The target was an acyl carrier protein family member from an unclassified Burkholderia, or possibly one domain of it. The site in question was a mostly helical surface with an adjoining loop, mixing hydrophobic side chains with histidines and charged groups.

Target sequence: MENGIAEKNAFVAKVIGILEHIMAHKELDIHIEPDTPLFDSRILDSVTFVEFITALEVELDVSVPDQKMSTQFFATPAHIGEHFGN

The binder was a 124-residue nanobody (VHH), starting from this sequence: QVQLVESGGGLVQAGDSLTLSCAASGRRFRHMAKGWFRQHPGKEREFVASIGLFGDITYYADSVKGRFTISRDDVKNMVYLQMNSLKPEDTAVYYCAASWTLRPVTSPEEYDYWGQGTQVTVSS

Folding the sequences together gives this model.
């Protein structure tokens, strides 16, 4: 329903905020959209992926099971929202 | 690079309200947690208020709860401290600070950037 869509959009906005925070700390002022390809653009790599998963679990109260610890579930902020945003 | 400049300080009467502003240079400021600290004469800086990256989590020192409100405007690159029901005990130099943490923090050692301060004086 509309509340569920609004909650998912808010979750995706927080995902983007965390990603932009990680990039800004590394002195990269990058704008990220829900469809930004996170690995192709080098926003996520072996180091930032670990940082991001930690922040996602701690700050957004998400559990990332071992079966979903792969790049296909984290391709874009929208994909993260679809797989983890409920 | 982040530079912080406080403004809005001055002399007021007990019971008055005052709004402090902190202007930041640099686009990275909006990606940081923010805080306000104050320093009474001869004392260490003490925590006043902090706000996290998303603005939904705030902390306040017990001495200011219910009277002070921290807020942020990331479009204008500003953080504010609304101070109501001011008391002579609130007299201090007030400092704006920013941290690379996601959640708001209360220890000055966790803050990476500091302004130069603005004086608030509350007469009885």
């Amino acid at each position: 329903m509309e509340n569920g869509i609004a909650e998912k959009n808010a979750f995706v906005a927080k995902v983007i905020g965390i990603l932009e925070h990680i990039m800004a700390h590394k002195e990269l002022d990058i704008h990220i959209e829900p469809d930004t390809p996170l690995f192709d653009s080098r926003i996520l790599d072996s180091v930032t992926f670990v940082e991001f998963i930690t922040a996602l679990e701690v700050e957004l109260d998400v559990s990332v099971p071992d079966q979903k610890m792969s790049t296909q579930f984290f391709a874009t902020p929208a994909h993260i929202g679809e797989h983890f945003g409920n | 690079q982040v530079q912080l400049v406080e403004s809005g300080g001055g002399l007021v009467q007990a019971g008055d309200s005052l709004t402090l502003s902190c202007a930041a240079s640099g686009r990275r400021f909006r990606h940081m947690a923010k805080g306000w600290f104050r320093q009474h004469p001869g004392k260490e800086r003490e925590f006043v208020a902090s706000i996290g990256l998303f603005g939904d989590i705030t902390y306040y020192a017990d001495s200011v709860k219910g009277r002070f409100t921290i807020s942020r405007d990331d479009v204008k690159n500003m953080v504010y401290l609304q101070m109501n029901s001011l008391k002579p005990e609130d007299t201090a130099v007030y400092y704006c600070a920013a941290s690379w943490t996601l959640r708001p923090v209360t220890s000055p050692e966790e803050y990476d950037y500091w302004g130069q301060g603005t004086q608030v004086t509350v007469s009885s």

Residues were numbered sequentially along each chain, not by an antibody scheme. Every structure and every change in binding came from computation, not measurement. Each candidate added a substitution to the best design so far, the incumbent, and was compared with it.

The first candidate carried L102Q, in the binder's CDR3. The starting design had no reliable docked position, so L102 had no known partners. Bearing this substitution, the binder was predicted to bind the target less strongly. It still lacked a settled pose, leaving no contacts to explain the decline, and the starting design stayed in place.

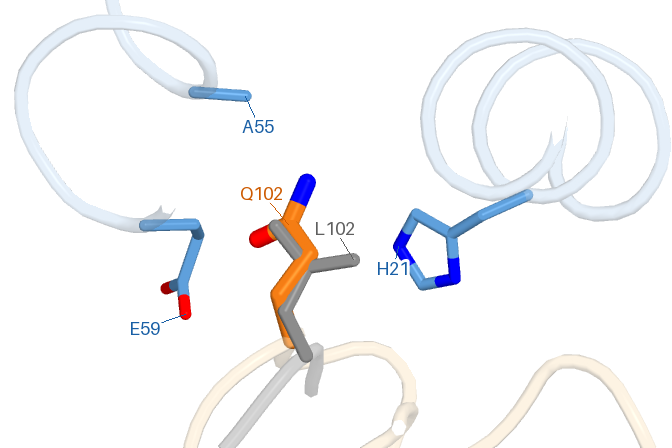
L102Q near target H21, A55 and E59, with the old side chain in gray, the new one in orange and the target's residues in blue. Only one of the repeated predictions is pictured each time, with dashes for its possible hydrogen bonds; the text follows the consensus of the predictions, so the two can differ.

Next came R28K in CDR1, swapping one positive side chain for another, again with no dependable contacts for the old residue. This binder was predicted to bind far more strongly than the incumbent. The complex now had a defined pose, yet K28 itself made no consistent contact with the target, so its contacts did not explain the gain. R28K was carried forward.

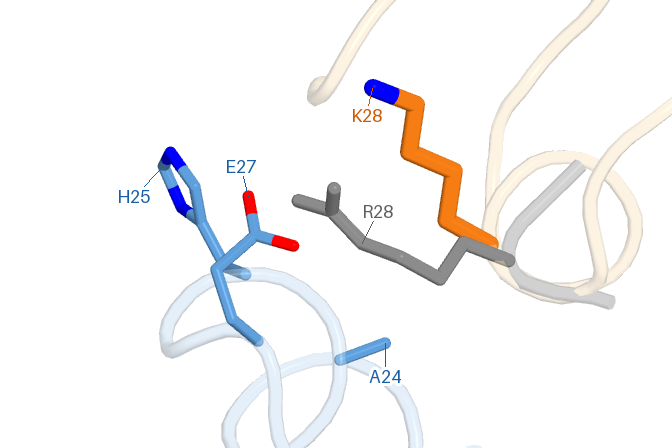
R28K near target A24, H25 and E27.

F54H changed a CDR2 phenylalanine that lay against target K14, G17 and I18. Predicted affinity after the substitution was sharply reduced, and the binder no longer docked convincingly. Histidine is smaller and more polar than phenylalanine, and probably made a poor cover for I18 and the hydrocarbon stem of K14. F54 stayed.

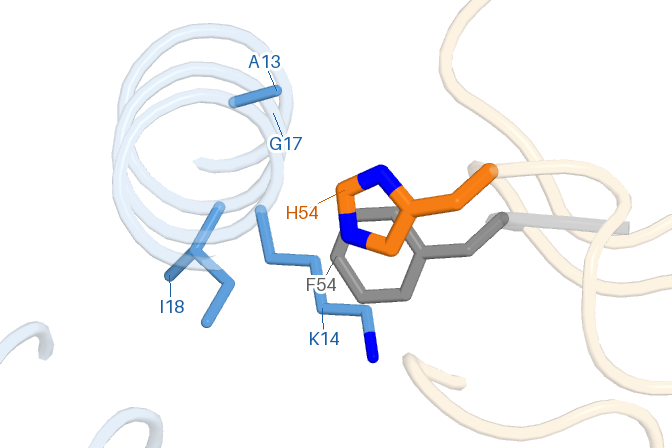
F54H beside target A13, K14, G17 and I18.

D56T, also in CDR2, replaced an aspartate that formed a salt bridge with target K14. In silico, it lowered affinity by a wide margin, and the pose became uncertain. Threonine can form hydrogen bonds but has no charge to pair with a lysine, which was the likely cost. The incumbent kept D56.

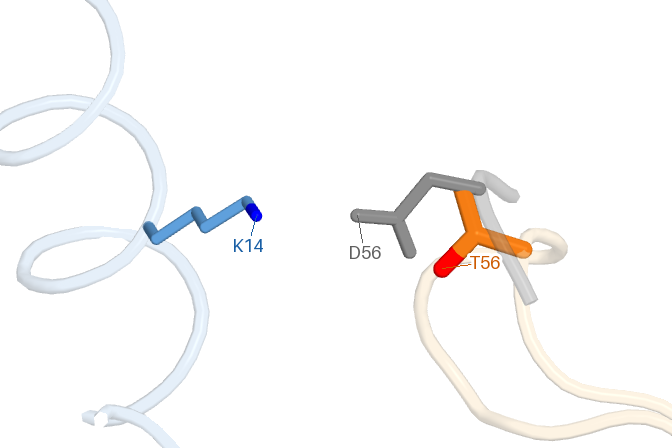
D56T opposite target K14.

W100F altered a CDR3 tryptophan that made a backbone hydrogen bond to target H21 and rested on A24 and H25. In silico, this variant's affinity fell far below the incumbent's. No reliable pose remained. Phenylalanine is aromatic too, but its single ring may have been too small to cover the same surface. The substitution was dropped.

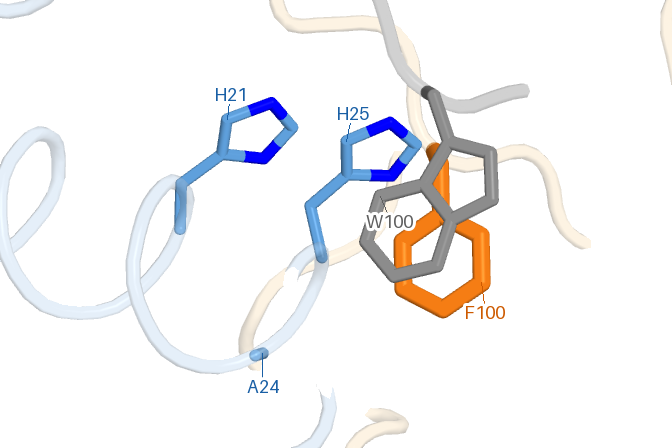
W100F next to target H21, A24 and H25.

L102Y returned to CDR3, where the leucine in the docked incumbent touched target H21 and E59. Following the substitution, predicted affinity rose greatly. Tyrosine kept both partners and also reached I18 and A55. Elsewhere, binder H31 came to lie against target H21, and binder F54 left G17 and picked up L60. The larger ring plausibly bridged the target's helices better than leucine could. The new incumbent carried R28K+L102Y.

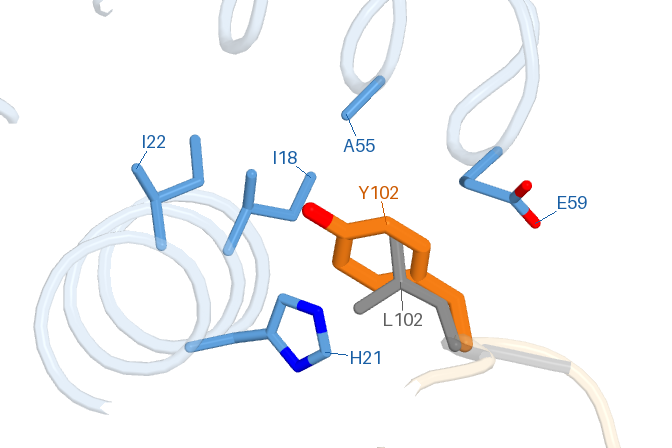
L102Y among target I18, H21, I22, A55 and E59.

F54L put a branched hydrophobic side chain in place of the ring that now covered target K14, I18 and L60. With it, the binder was predicted to bind much less strongly. Leucine touched G17 and I18 but lost K14 and L60, and a new salt bridge from binder K28 to target E27 did not compensate. Taken with the histidine result, this suggested that the position needed a broad, nonpolar ring. F54 was retained.

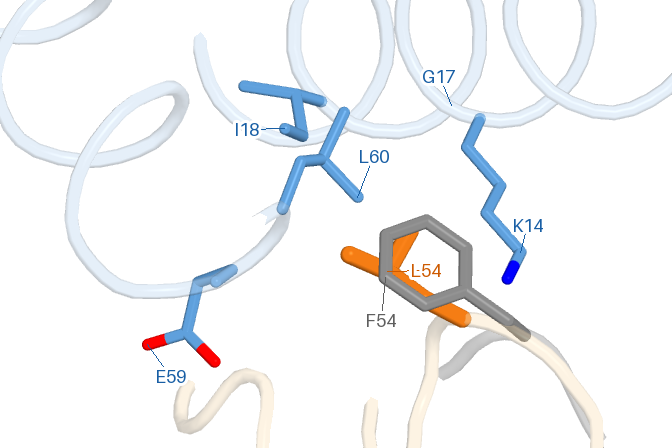
F54L near target K14, G17, I18, E59 and L60.

L53G removed the side chain of a CDR2 leucine that leaned on target H21. When evaluated, this binder was predicted to bind far more weakly than the incumbent. Glycine made no steady contact, and the effect spread to CDR1: binder H31 lost its packing against target E20 and A24 and its backbone hydrogen bond to H21, while gaining G17. The leucine may have braced that neighboring loop as well as covering H21. It was kept.

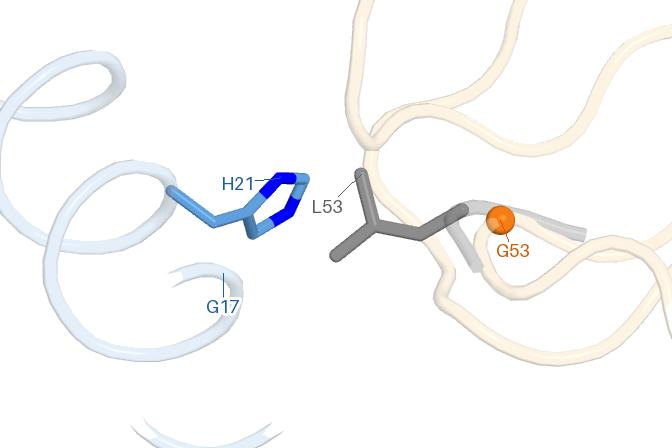
L53G facing target G17 and H21.

Y102F took only the hydroxyl off the binder tyrosine that sat against target I18, H21, A55 and E59. Computed affinity afterward was greatly reduced. Phenylalanine touched the same residues, but binder H31 and W100 stopped packing against target H21, and binder F54 lost L60. The hydroxyl may have helped seat the ring and its neighbors, though no hydrogen bond from it was identified, and the ring's own contacts did not account for the drop. Y102 stayed.

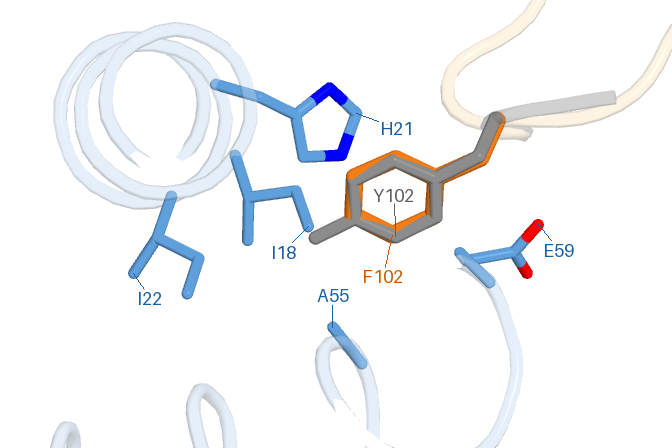
Y102F among target I18, H21, I22, A55 and E59.

W100F was then tried on the R28K+L102Y background, where the binder's tryptophan lay against target H21, A24 and H25 and still made its backbone hydrogen bond to H21. In silico, the substitution again cut affinity steeply, and the pose dissolved. The added contacts from Y102 apparently could not make up for a smaller ring here, and W100 remained.

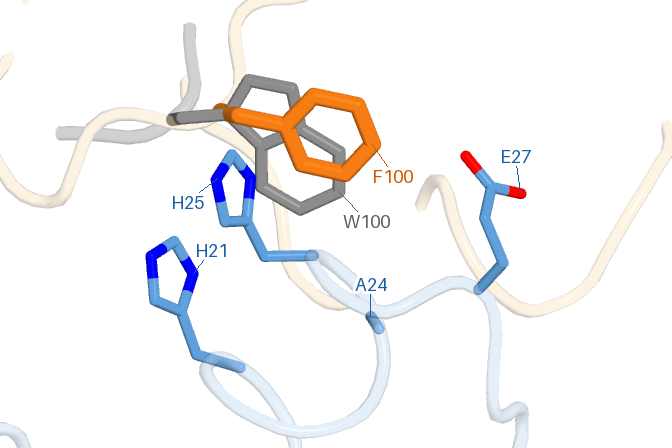
W100F on the R28K+L102Y background, near target H21, A24, H25 and E27.

R27F replaced a CDR1 arginine that both touched target D29 and formed a salt bridge with it. In silico, the variant's affinity improved over the incumbent's. Phenylalanine gave up the charge pair but spread across target A24, E27, L28 and D29. Binder K28 gained a salt bridge to target E27, while binder H31 stopped packing against H21. An exposed salt bridge competes with water, so broader packing along this loop, perhaps helped by the new charge pair, was probably worth more. The incumbent became R27F+R28K+L102Y.

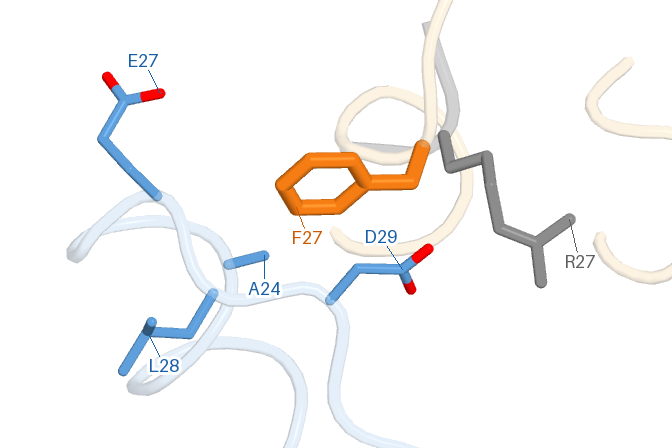
Binder substitution R27F against target A24, E27, L28 and D29.

H31Q changed a CDR1 histidine that rested on target E20 and A24 and made a backbone hydrogen bond to H21. With the incumbent as reference, predicted affinity decreased. Glutamine kept all of those interactions, added a hydrogen bond to E20 and packed against H21, so the contacts did not explain the loss. A flexible side chain may have cost more to hold in place than a rigid ring. H31 was kept.

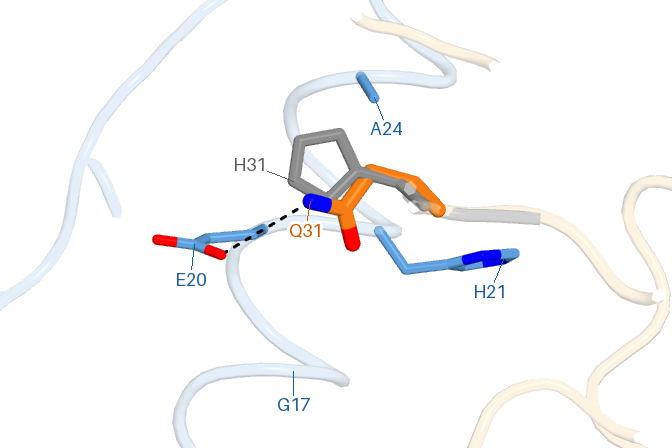
H31Q beside target G17, E20, H21 and A24.

R103K exchanged a CDR3 arginine that formed a salt bridge with target E59. Bearing lysine instead, the binder was predicted to bind with about the same strength. K103 made the same salt bridge, suggesting that either positive group could serve this glutamate. With no clear gain, the incumbent kept R103.

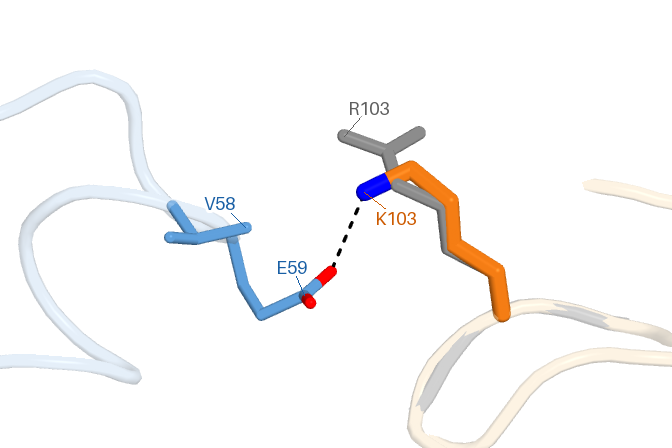
R103K near target V58 and E59.

D56Y put an aromatic ring where the binder's aspartate paired with target K14. This candidate was predicted to bind more weakly than the incumbent. Tyrosine only grazed K14 and E59, and the salt bridge was gone. As with threonine, a neutral side chain seemed unable to stand in for the negative charge, and D56 stayed.

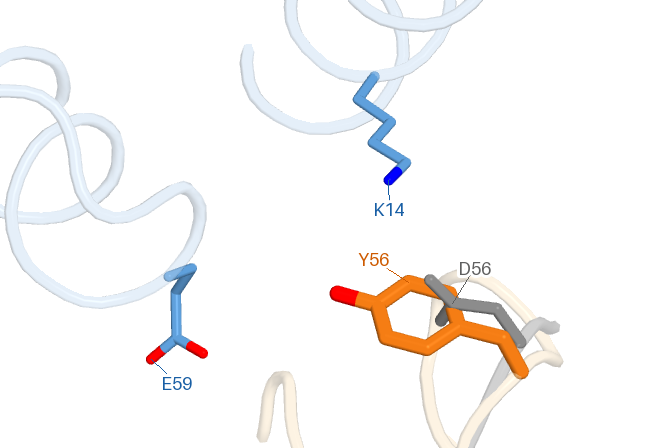
D56Y near target K14 and E59.

Y102A cut the binder's tyrosine, which spanned target I18, H21, A55 and E59, back to a methyl group. Modelled affinity fell heavily. Alanine touched only E59, binder F54 moved from target L60 to G17, and a new salt bridge between binder R30 and target D29 did not offset the losses. The missing ring probably left the surface between the helices uncovered, although the phenylalanine result had shown that a ring alone was not enough. Y102 was retained.

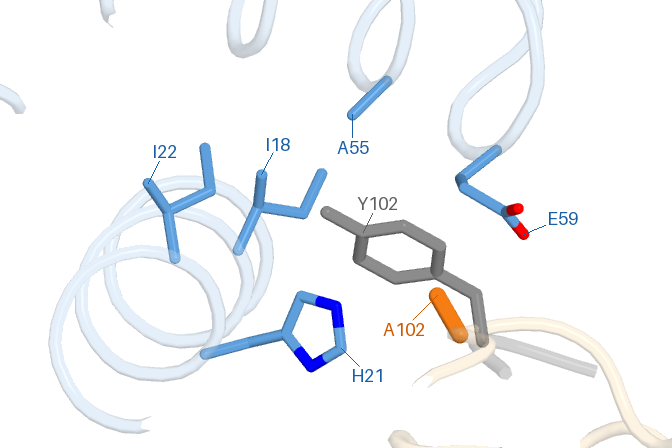
Y102A among target I18, H21, I22, A55 and E59.

W100S placed a small polar residue where the binder's tryptophan covered target H21, A24 and H25 and made a backbone hydrogen bond to H21. In silico, it lowered affinity drastically. Serine preserved the hydrogen bond but none of the packing, even though binder H31 regained its packing against target H21. Together with the phenylalanine results, this pointed to the large indole ring as the main contribution at this position. The substitution was discarded.

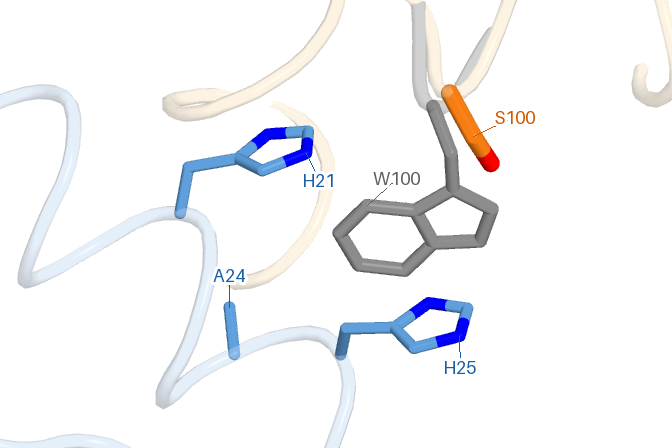
W100S next to target H21, A24 and H25.

The best design overall was R27F+R28K+L102Y. It was predicted to bind far more strongly than the starting nanobody, and its modelled interface was confidently placed.

Final sequence: QVQLVESGGGLVQAGDSLTLSCAASGFKFRHMAKGWFRQHPGKEREFVASIGLFGDITYYADSVKGRFTISRDDVKNMVYLQMNSLKPEDTAVYYCAASWTYRPVTSPEEYDYWGQGTQVTVSS

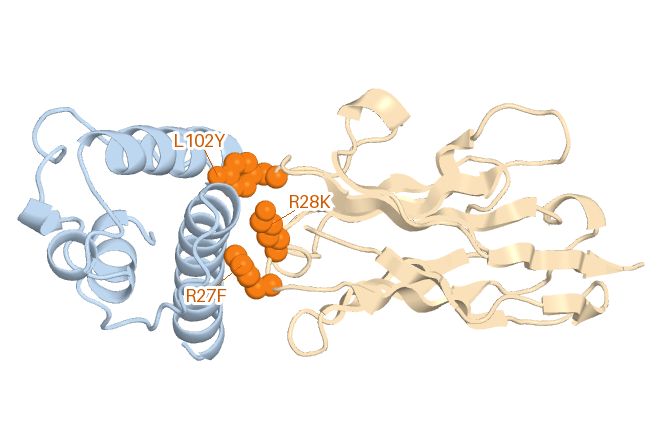
The whole final complex, with the target in pale blue, the binder in pale orange and the side chains that differ from the start as orange spheres.

Against this target, the predictions favored a binder that surrounded target H21 and covered the nearby nonpolar surface with large rings. In CDR3, that meant tryptophan at 100 over target H21, A24 and H25, and tyrosine specifically at 102 across I18, H21, A55 and E59. In CDR2, it meant leucine at 53 against target H21 and phenylalanine at 54 over K14, I18 and L60. In CDR1, histidine was preferred to glutamine at 31, beside target E20, H21 and A24, and phenylalanine to arginine at 27, along the target's loop.

Around that core, the predictions favored complementary charges: aspartate at binder position 56 for target K14, and either arginine or lysine at 103 for target E59. Lysine at binder position 28 paired with target E27 in the final model, though its predicted benefit appeared before that salt bridge did. The changes to avoid were shrinking the side chains at 53, 54, 100 or 102, neutralizing 56, and assuming that one aromatic residue could replace another. An extra hydrogen bond or salt bridge did not by itself guarantee stronger predicted binding.